# Reading a Binder Interface on an EndoU Domain, One Substitution at a Time

The target, an EndoU domain-containing protein from the Terrabacteria group: MNTKGSGTSVSNFALVHSNEGAFTRSQTRENGKMVIKLRLNNGGHGQKGLELLDKYGIKYNIVKIYPNGVRIGNVPNHKERSKQKGTGQSWFPKSWTEKDIRHAGEHVAGLKSNRHVPDGKTIYGVYKGVRVGVKRTYGKIATVFPDADQSSVIKRRHRK

The starting binder, a minibinder of 93 residues: DDRELLRRLIRRNPDEFAAMLFMMRAEARDADDPYEAESIIRSYAREFVRFLLKEGLRFSEAEVDALQRRLIELLRPFVREYEIERRRRRRRR

In silico complex, binder last:
Amino acid sequence: MNTKGSGTSVSNFALVHSNEGAFTRSQTRENGKMVIKLRLNNGGHGQKGLELLDKYGIKYNIVKIYPNGVRIGNVPNHKERSKQKGTGQSWFPKSWTEKDIRHAGEHVAGLKSNRHVPDGKTIYGVYKGVRVGVKRTYGKIATVFPDADQSSVIKRRHRK
Amino acid sequence: DDRELLRRLIRRNPDEFAAMLFMMRAEARDADDPYEAESIIRSYAREFVRFLLKEGLRFSEAEVDALQRRLIELLRPFVREYEIERRRRRRRR
Repeated sequence: MNTKGSGTSVSNFALVHSNEGAFTRSQTRENGKMVIKLRLNNGGHGQKGLELLDKYGIKYNIVKIYPNGVRIGNVPNHKERSKQKGTGQSWFPKSWTEKDIRHAGEHVAGLKSNRHVPDGKTIYGVYKGVRVGVKRTYGKIATVFPDADQSSVIKRRHRK
Repeated sequence: DDRELLRRLIRRNPDEFAAMLFMMRAEARDADDPYEAESIIRSYAREFVRFLLKEGLRFSEAEVDALQRRLIELLRPFVREYEIERRRRRRRR
């Protein structure tokens, strides 16, 4: 049995955050002018998150696609500098639905090995062949994301 | 009254309101400017009403707009209070 139920469930708000992302309007400088632009603040690790980036006209780069379908890359106008270049942003496989992301988060948070990990530290587990990270704050799941490093769950290639 | 309706809806959904408030405050903690803070508040208000619709409650477009406006008004003080307290903690170390 999981510890205190709230510590292992993914709220609808944390799920929307993780899947679609948090987009906010803020002041940015463009061509010497201050303008208000929409940008990705955090989250957005699902296919829906990529679709929203396209819908809003926000540039992103996919740098690598792992054999299990996890994609890593960057969003140049992301709020967080670490996600603006390189491989700081990760996305779940294209086929993963919102339900898959919820189940992954609850699976990882429910693992016995994660029972005593302090809040604020990322906990990890494997769900449907993807290494999944979960961050809890004050006993609540805040973010569910695929680890940027999937090497531990990728087997050496064989036929099939 | 839209305000009274909103309060009843919050009382019926205390865990979801708490989850929304937690996520909103966590994001607003690092807002760079007032436009971003307001954008965060409006986004979460919209998502709470979206949650209510998923629970099977039915609202006209006008009712959705009214609930969102009232919820935004209700949420604003939580962001300002949080920012003031955060700044005080950082100054103390």

The site centers on target Phe13, in a helix that also presents Asn12, His17 and Glu20. Around it lie strand residues such as Thr24, Arg25, Asn41 and Lys140, and the loop residue Lys79. The binder meets this surface with its helices 2 and 3. Met20, Tyr44 and Phe48 pack on Phe13, while Glu36 pairs with the basic Arg39 and Lys79.

Every structure and every effect on binding described here is computed by a prediction model, not measured at the bench. Each trial modifies the working design, the best so far, and its substitutions are kept only if the predicted binding improves.

## Trial 1

Glu16 to Tyr, Ala18 to Ser and Met20 to Lys, all in helix 2, join Glu36 to Gln in helix 3. Together they are predicted to weaken binding to the target greatly. In the working design, Glu16 and Met20 pack on Phe13, Ala18 has no lasting contact, and Glu36 forms salt bridges with Arg39 and Lys79. The variant yields no reliable placement, so its new contacts cannot be read. One plausible factor is charge: Gln36 cannot form those salt bridges, and Lys20 brings a charge to a nonpolar contact.

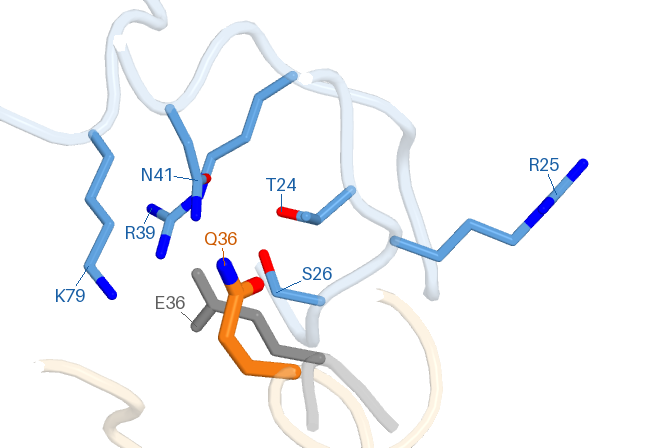
Glu36 to Gln, laid onto the earlier pose, near target residues Arg25, Arg39, Asn41 and Lys79; the old side chain is gray, the new one orange and the target blue. In every panel, a dashed line is a polar contact in that particular model; the discussion ignores those that don't recur across predictions.

## Trial 2

Variant Ala19 to Asn, in helix 2, modelled against the target: a predicted gain in affinity. Ala19 only grazes Ser11 and Phe13. Asn19 packs on Ser11 and hydrogen-bonds to Lys140. The likely benefit is polarity, since a small amide can bond where a methyl group cannot. Asn19 enters the working design.

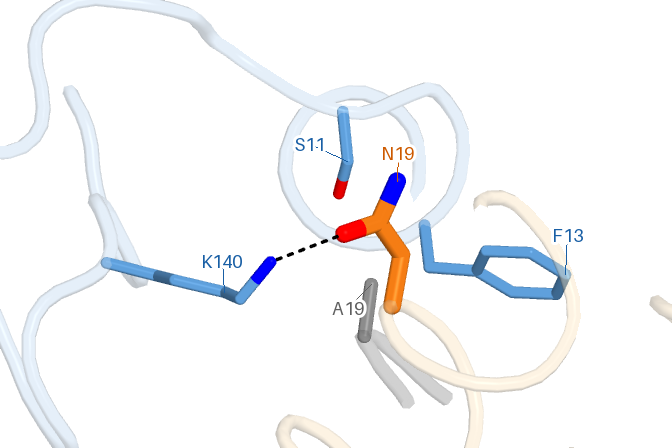
Ala19 to Asn beside target residues Ser11, Phe13 and Lys140.

## Trial 3

Mutant Met23 to Gln (helix 2), Ala31 to Ser (loop), Glu36 to Asp and Ile40 to Gln (both helix 3); target binding is predicted to be severely diminished. Met23 packs on Phe13, Ala14, His17 and Ala142, and Ile40 packs on Thr24. Ala31 has only a marginal contact with Lys79, whereas Glu36 holds its salt bridges. No trustworthy pose emerges for the mutant. Polar Gln side chains probably suit the two packing positions poorly, though the four effects cannot be separated.

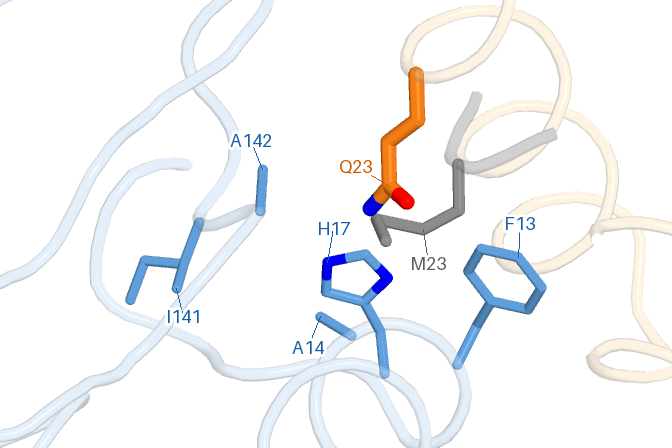
Met23 to Gln near target residues Phe13, Ala14, His17 and Ala142.

## Trial 4

Arg25 to His, in helix 2, leaves the binder about equally good, by prediction. Arg25 makes no lasting contact with the target, and His25 just reaches Tyr138. So slight a change in contact fits an unchanged result. The working design keeps Arg25.

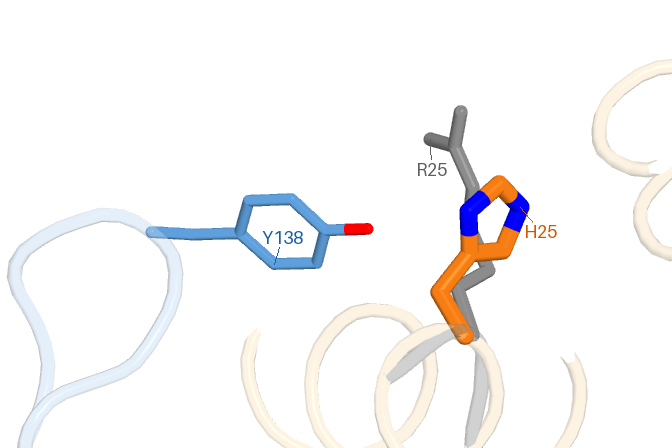
Arg25 to His near target residue Tyr138.

## Trial 5

The next form combines Met20 to Pro and Phe22 to Lys in helix 2 with Glu36 to Asp and Ser39 to Asp in helix 3. Against the target, it is predicted to perform far worse than the working design. Before the change, Met20 packs on Phe13, Phe22 packs on Tyr138 and Lys140, and Ser39 hydrogen-bonds to the backbone of Arg25. Glu36 again pairs with Arg39 and Lys79. The model finds no dependable arrangement afterward. Lys22 would sit near Lys140, where like charges probably repel, but the other changes may matter as much.

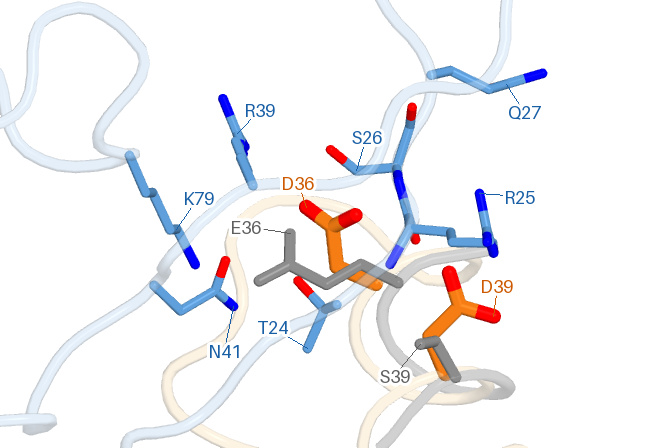
Glu36 to Asp and Ser39 to Asp, laid onto the earlier pose, near target residues Thr24, Arg25, Arg39 and Lys79.

## Trial 6

Glu16 to Asp, Asn19 to Gln and Asp30 to Glu in helix 2, with Glu47 to Met in helix 3, are together predicted to weaken binding to the target. Asp16 gives up packing on Phe13 and a hydrogen bond to Asn12 for a hydrogen bond to Ser11 and a salt bridge with Lys140. Gln19 now packs on Lys140 and bonds to the backbone of Ile141. Residue 30 keeps its backbone hydrogen bond to Lys79, and Met47 adds packing on His17 and Ala22. The pose shifts, and Phe22 loses Lys140. Contacts are traded rather than simply lost, so they do not clearly explain the decline.

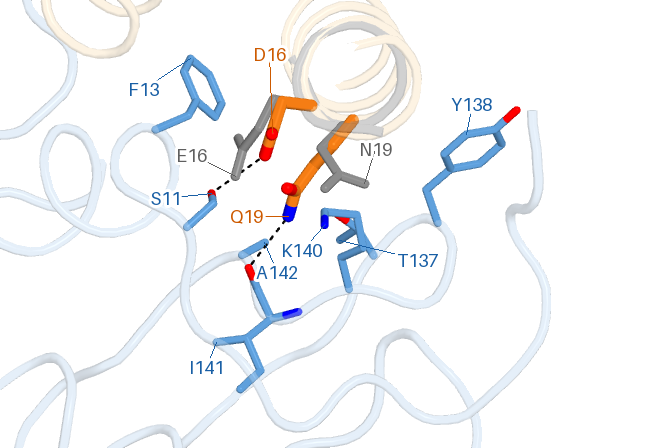
Asn19 to Gln and Glu16 to Asp, with the old binder laid onto the new pose, near target residues Ser11, Phe13, Lys140 and Ile141.

## Trial 7

Variant Met23 to Arg (helix 2), Asp33 to Arg (loop), Glu47 to Phe and Phe48 to Ile (both helix 3), modelled against the target: a large predicted loss in affinity. Met23 and Phe48 pack on Phe13, as does Glu47, which also touches Val16. Asp33 hydrogen-bonds to the backbone of Gln27. The variant's pose is too uncertain to interpret. Arg23 would probably place a charge among largely nonpolar neighbors, one possible contributor among four.

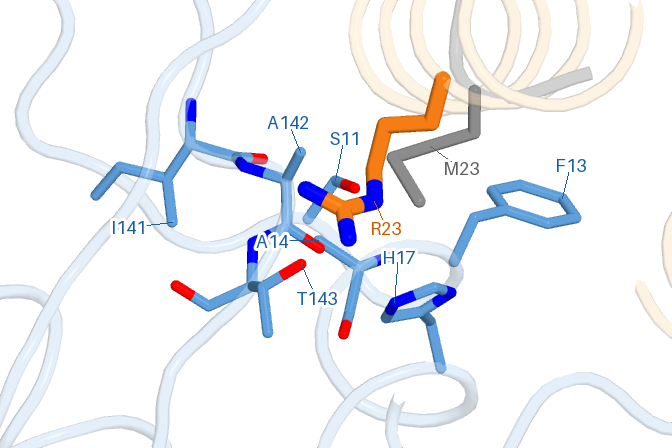
Met23 to Arg, laid onto the earlier pose, near target residues Phe13, Ala14, His17 and Ala142.

## Trial 8

Mutant Glu16 to Lys, Met20 to Leu and Phe22 to Asn (helix 2) with Asp33 to Pro (loop); target binding is predicted to be greatly diminished. Glu16 starts with a hydrogen bond to Asn12 and packing on Phe13, which Met20 also packs on. Phe22 covers Tyr138 and Lys140, and Asp33 bonds to the backbone of Gln27. None of the replacements can be placed with confidence. Asn22 is smaller and more polar than Phe, so it probably packs less well, but the blame cannot be assigned.

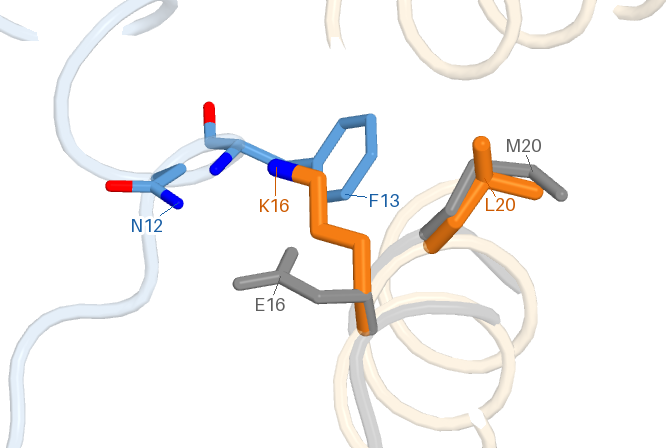
Glu16 to Lys and Met20 to Leu, laid onto the earlier pose, near target residues Asn12 and Phe13.

## Trial 9

Phe48 to Met, in helix 3, leaves the binder much weaker, by prediction. Phe48 packs on Phe13, and with Met48 the model no longer settles on a credible pose. Because this substitution stands alone, the drop belongs to it. Methionine is still nonpolar, so the aromatic ring itself probably matters here.

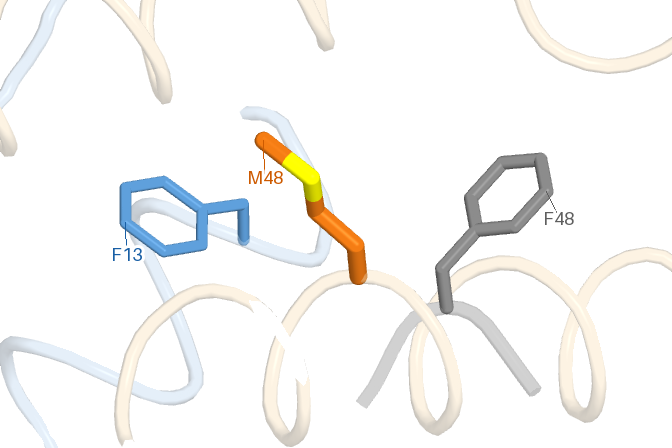
Phe48 to Met facing target residue Phe13.

## Trial 10

Glu27 to Gln, Arg29 to Lys and Asp30 to Asn in helix 2 accompany Phe48 to Met in helix 3. Against the target, this form is predicted to perform far worse than the working design. Gln27 loses the hydrogen bond to His17, Lys29 loses a faint touch on Tyr138, and Met48 no longer holds Phe13. Asn30 keeps the backbone hydrogen bond to Lys79. Loss of the aromatic ring at 48 probably contributes, as trial 9 isolates that change; the other three remain unresolved.

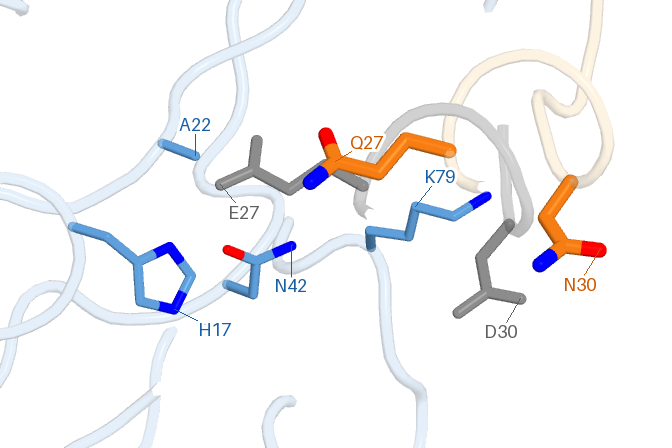
Glu27 to Gln and Asp30 to Asn near target residues His17, Asn42 and Lys79.

## Trial 11

Glu16 to Asp and Arg25 to His in helix 2, with Phe51 to Met and Glu55 to Gln in helix 3, are together predicted to strengthen binding to the target greatly. Asp16 hydrogen-bonds to Ser11 and to the backbone of Asn12 and Phe13, and packs on both of the latter. His25 bonds to Tyr138. Met51 packs on Asn12, Phe13 and Val16, where Phe51 only brushed Asn12, and Gln55 gains a light contact with Asn12. The pose shifts, and binder Asp15 forms a salt bridge with Lys140. The added polar and nonpolar contacts probably act jointly, with no single source identified. All four substitutions enter the working design.

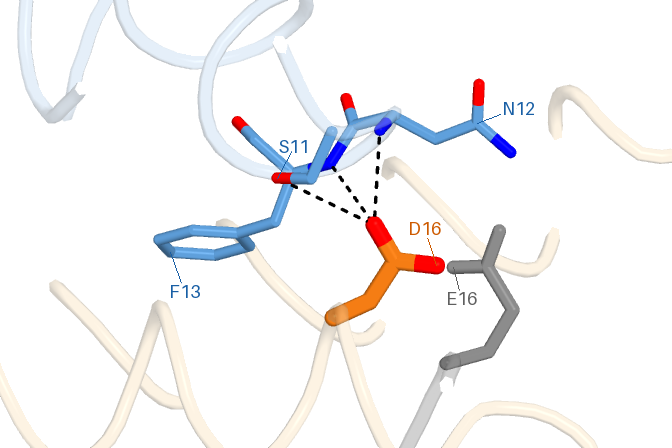
Glu16 to Asp near target residues Ser11, Asn12 and Phe13.

## Trial 12

Variant Glu27 to Ala, in helix 2, modelled against the target: essentially no predicted change in affinity. Glu27 now hydrogen-bonds to Asn42 and forms a salt bridge with Lys79; Ala27 merely skims Asn41. Binder Asp30 and Asp32 take up contacts with Lys79, which may offset the lost charge. The working design retains Glu27.

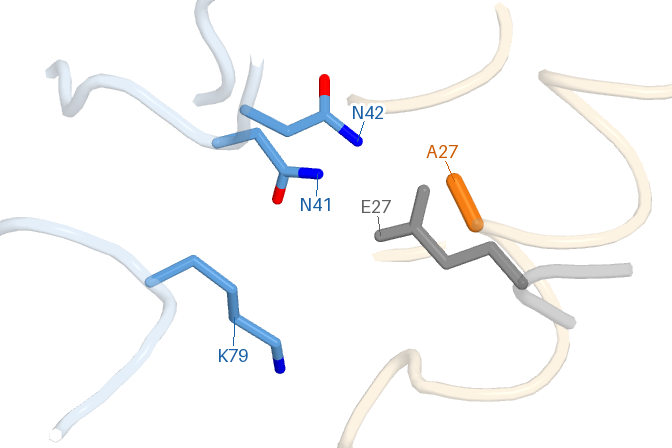
Glu27 to Ala near target residues Asn41, Asn42 and Lys79.

## Trial 13

Mutant Glu27 to Val, at the same position; target binding is predicted to be strongly diminished. Val27 lightly touches Asn41 and Asn42, and Asp32 again reaches Lys79. Asn19 loses its bond to the backbone of Ile141. Since Ala27 also lacks the charge yet is tolerated, charge loss alone is not the answer, and the contacts leave the size of the drop unexplained.

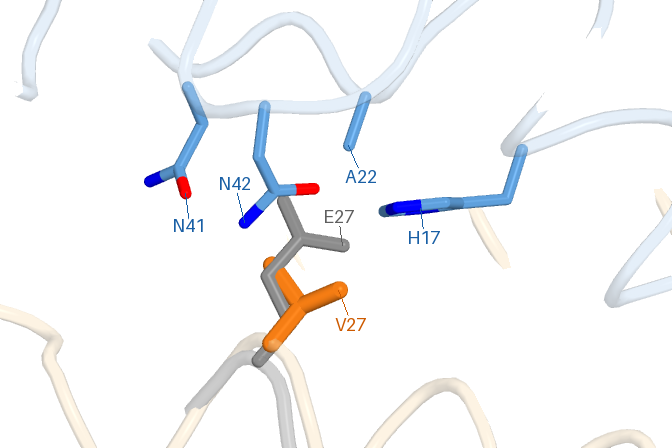
Glu27 to Val, with the old binder laid onto the new pose, near target residues His17, Asn41 and Asn42.

## Trial 14

Glu47 to Tyr, in helix 3, leaves the binder much weaker, by prediction. Glu47 packs on Phe13, His17 and Ala22 and hydrogen-bonds to His17, including its backbone. Tyr47 keeps Phe13 and Ala22 and bonds to the backbone of Gly21 and Phe23, but loses His17. The bulkier, uncharged side chain is probably a poor substitute beside His17.

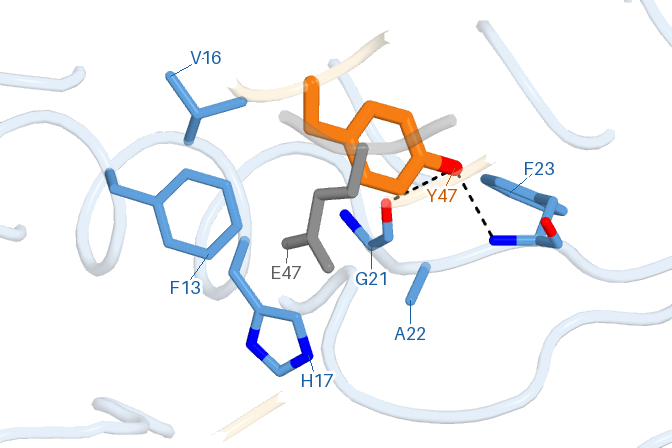
Glu47 to Tyr near target residues Phe13, His17, Gly21, Ala22 and Phe23.

## Trial 15

Against the target, the Asn19 to Trp form, changed in helix 2, is predicted to perform far worse than the working design. Asn19 bonds to Ser11 and the backbone of Ile141 and packs on Lys140. Trp19 packs on Phe13, Lys140 and Ala142 instead. The pose shifts, and Asp16 loses its bonds to the backbone of Asn12 and Phe13. Trp is probably too large here, and its extra packing does not compensate.

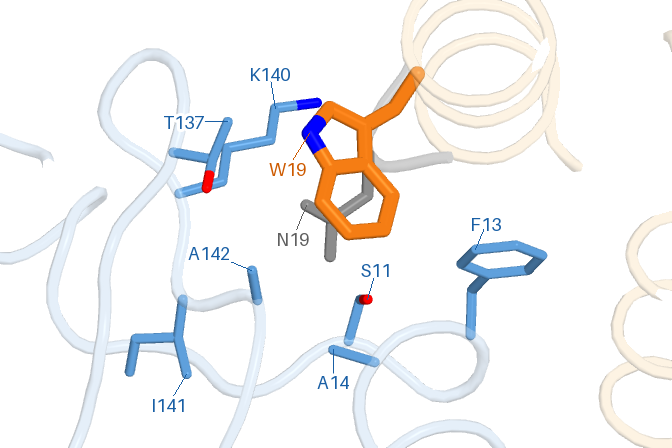
Asn19 to Trp near target residues Ser11, Phe13, Lys140, Ile141 and Ala142.

## Trial 16

Asp16 to Val, in helix 2, is predicted to weaken binding to the target greatly. Val16 still packs on Phe13 but loses every hydrogen bond that Asp16 makes to Ser11, Asn12 and Phe13. A nonpolar side chain cannot replace them, which probably accounts for much of the loss.

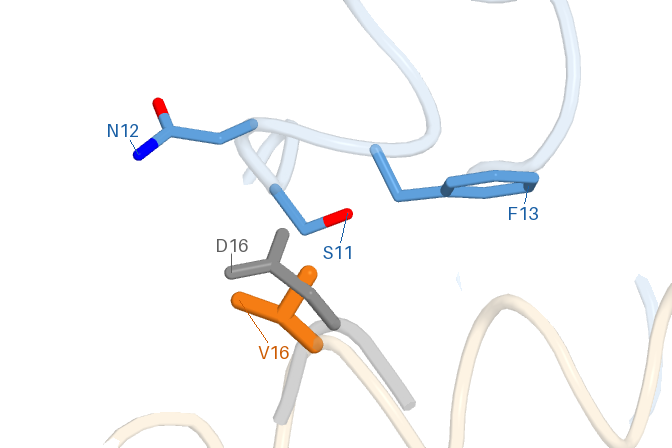
Asp16 to Val near target residues Ser11, Asn12 and Phe13.

## The final design

The best design overall is the one from trial 11, predicted to bind far better than the start. It carries Asp16, Asn19, His25, Met51 and Gln55.

The final binder: DDRELLRRLIRRNPDDFANMLFMMHAEARDADDPYEAESIIRSYAREFVRMLLKQGLRFSEAEVDALQRRLIELLRPFVREYEIERRRRRRRR

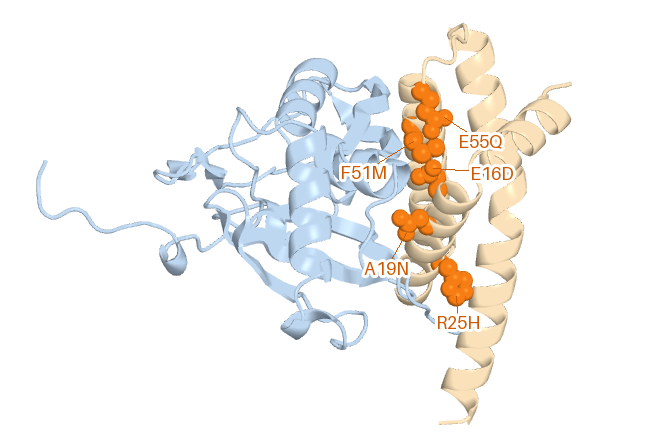
The whole final complex, target pale blue and binder pale orange, with side chains that differ from the start as orange spheres.

## What this target wants from a binder

The predictions favor an aromatic side chain at binder position 48, against target Phe13; methionine fails there even alone. Around it, nonpolar Met20, Phe22 and Met23 appear worth keeping, although their replacements were tried only in groups. Met51 arrives with a large gain, but shares it with three other substitutions.

At the rim, the predictions favor small polar or acidic side chains. Asn19 suits the Ser11 and Lys140 region, where Trp is too much. Asp16 suits Ser11 and the nearby backbone, where Val falls short. Glu47 suits His17 better than Tyr does. Glu36, facing Arg39 and Lys79 in the early poses, looks worth preserving, though its changes were never isolated.

Position 27 is subtler: Ala is tolerated and Val is not, for reasons the contacts do not show. His25 is neutral alone in the earlier design, so its value in the final one remains open. In general, the predictions advise against placing positive charge or extra polarity in the nonpolar core, and against trading a well-bonded polar side chain for bulk.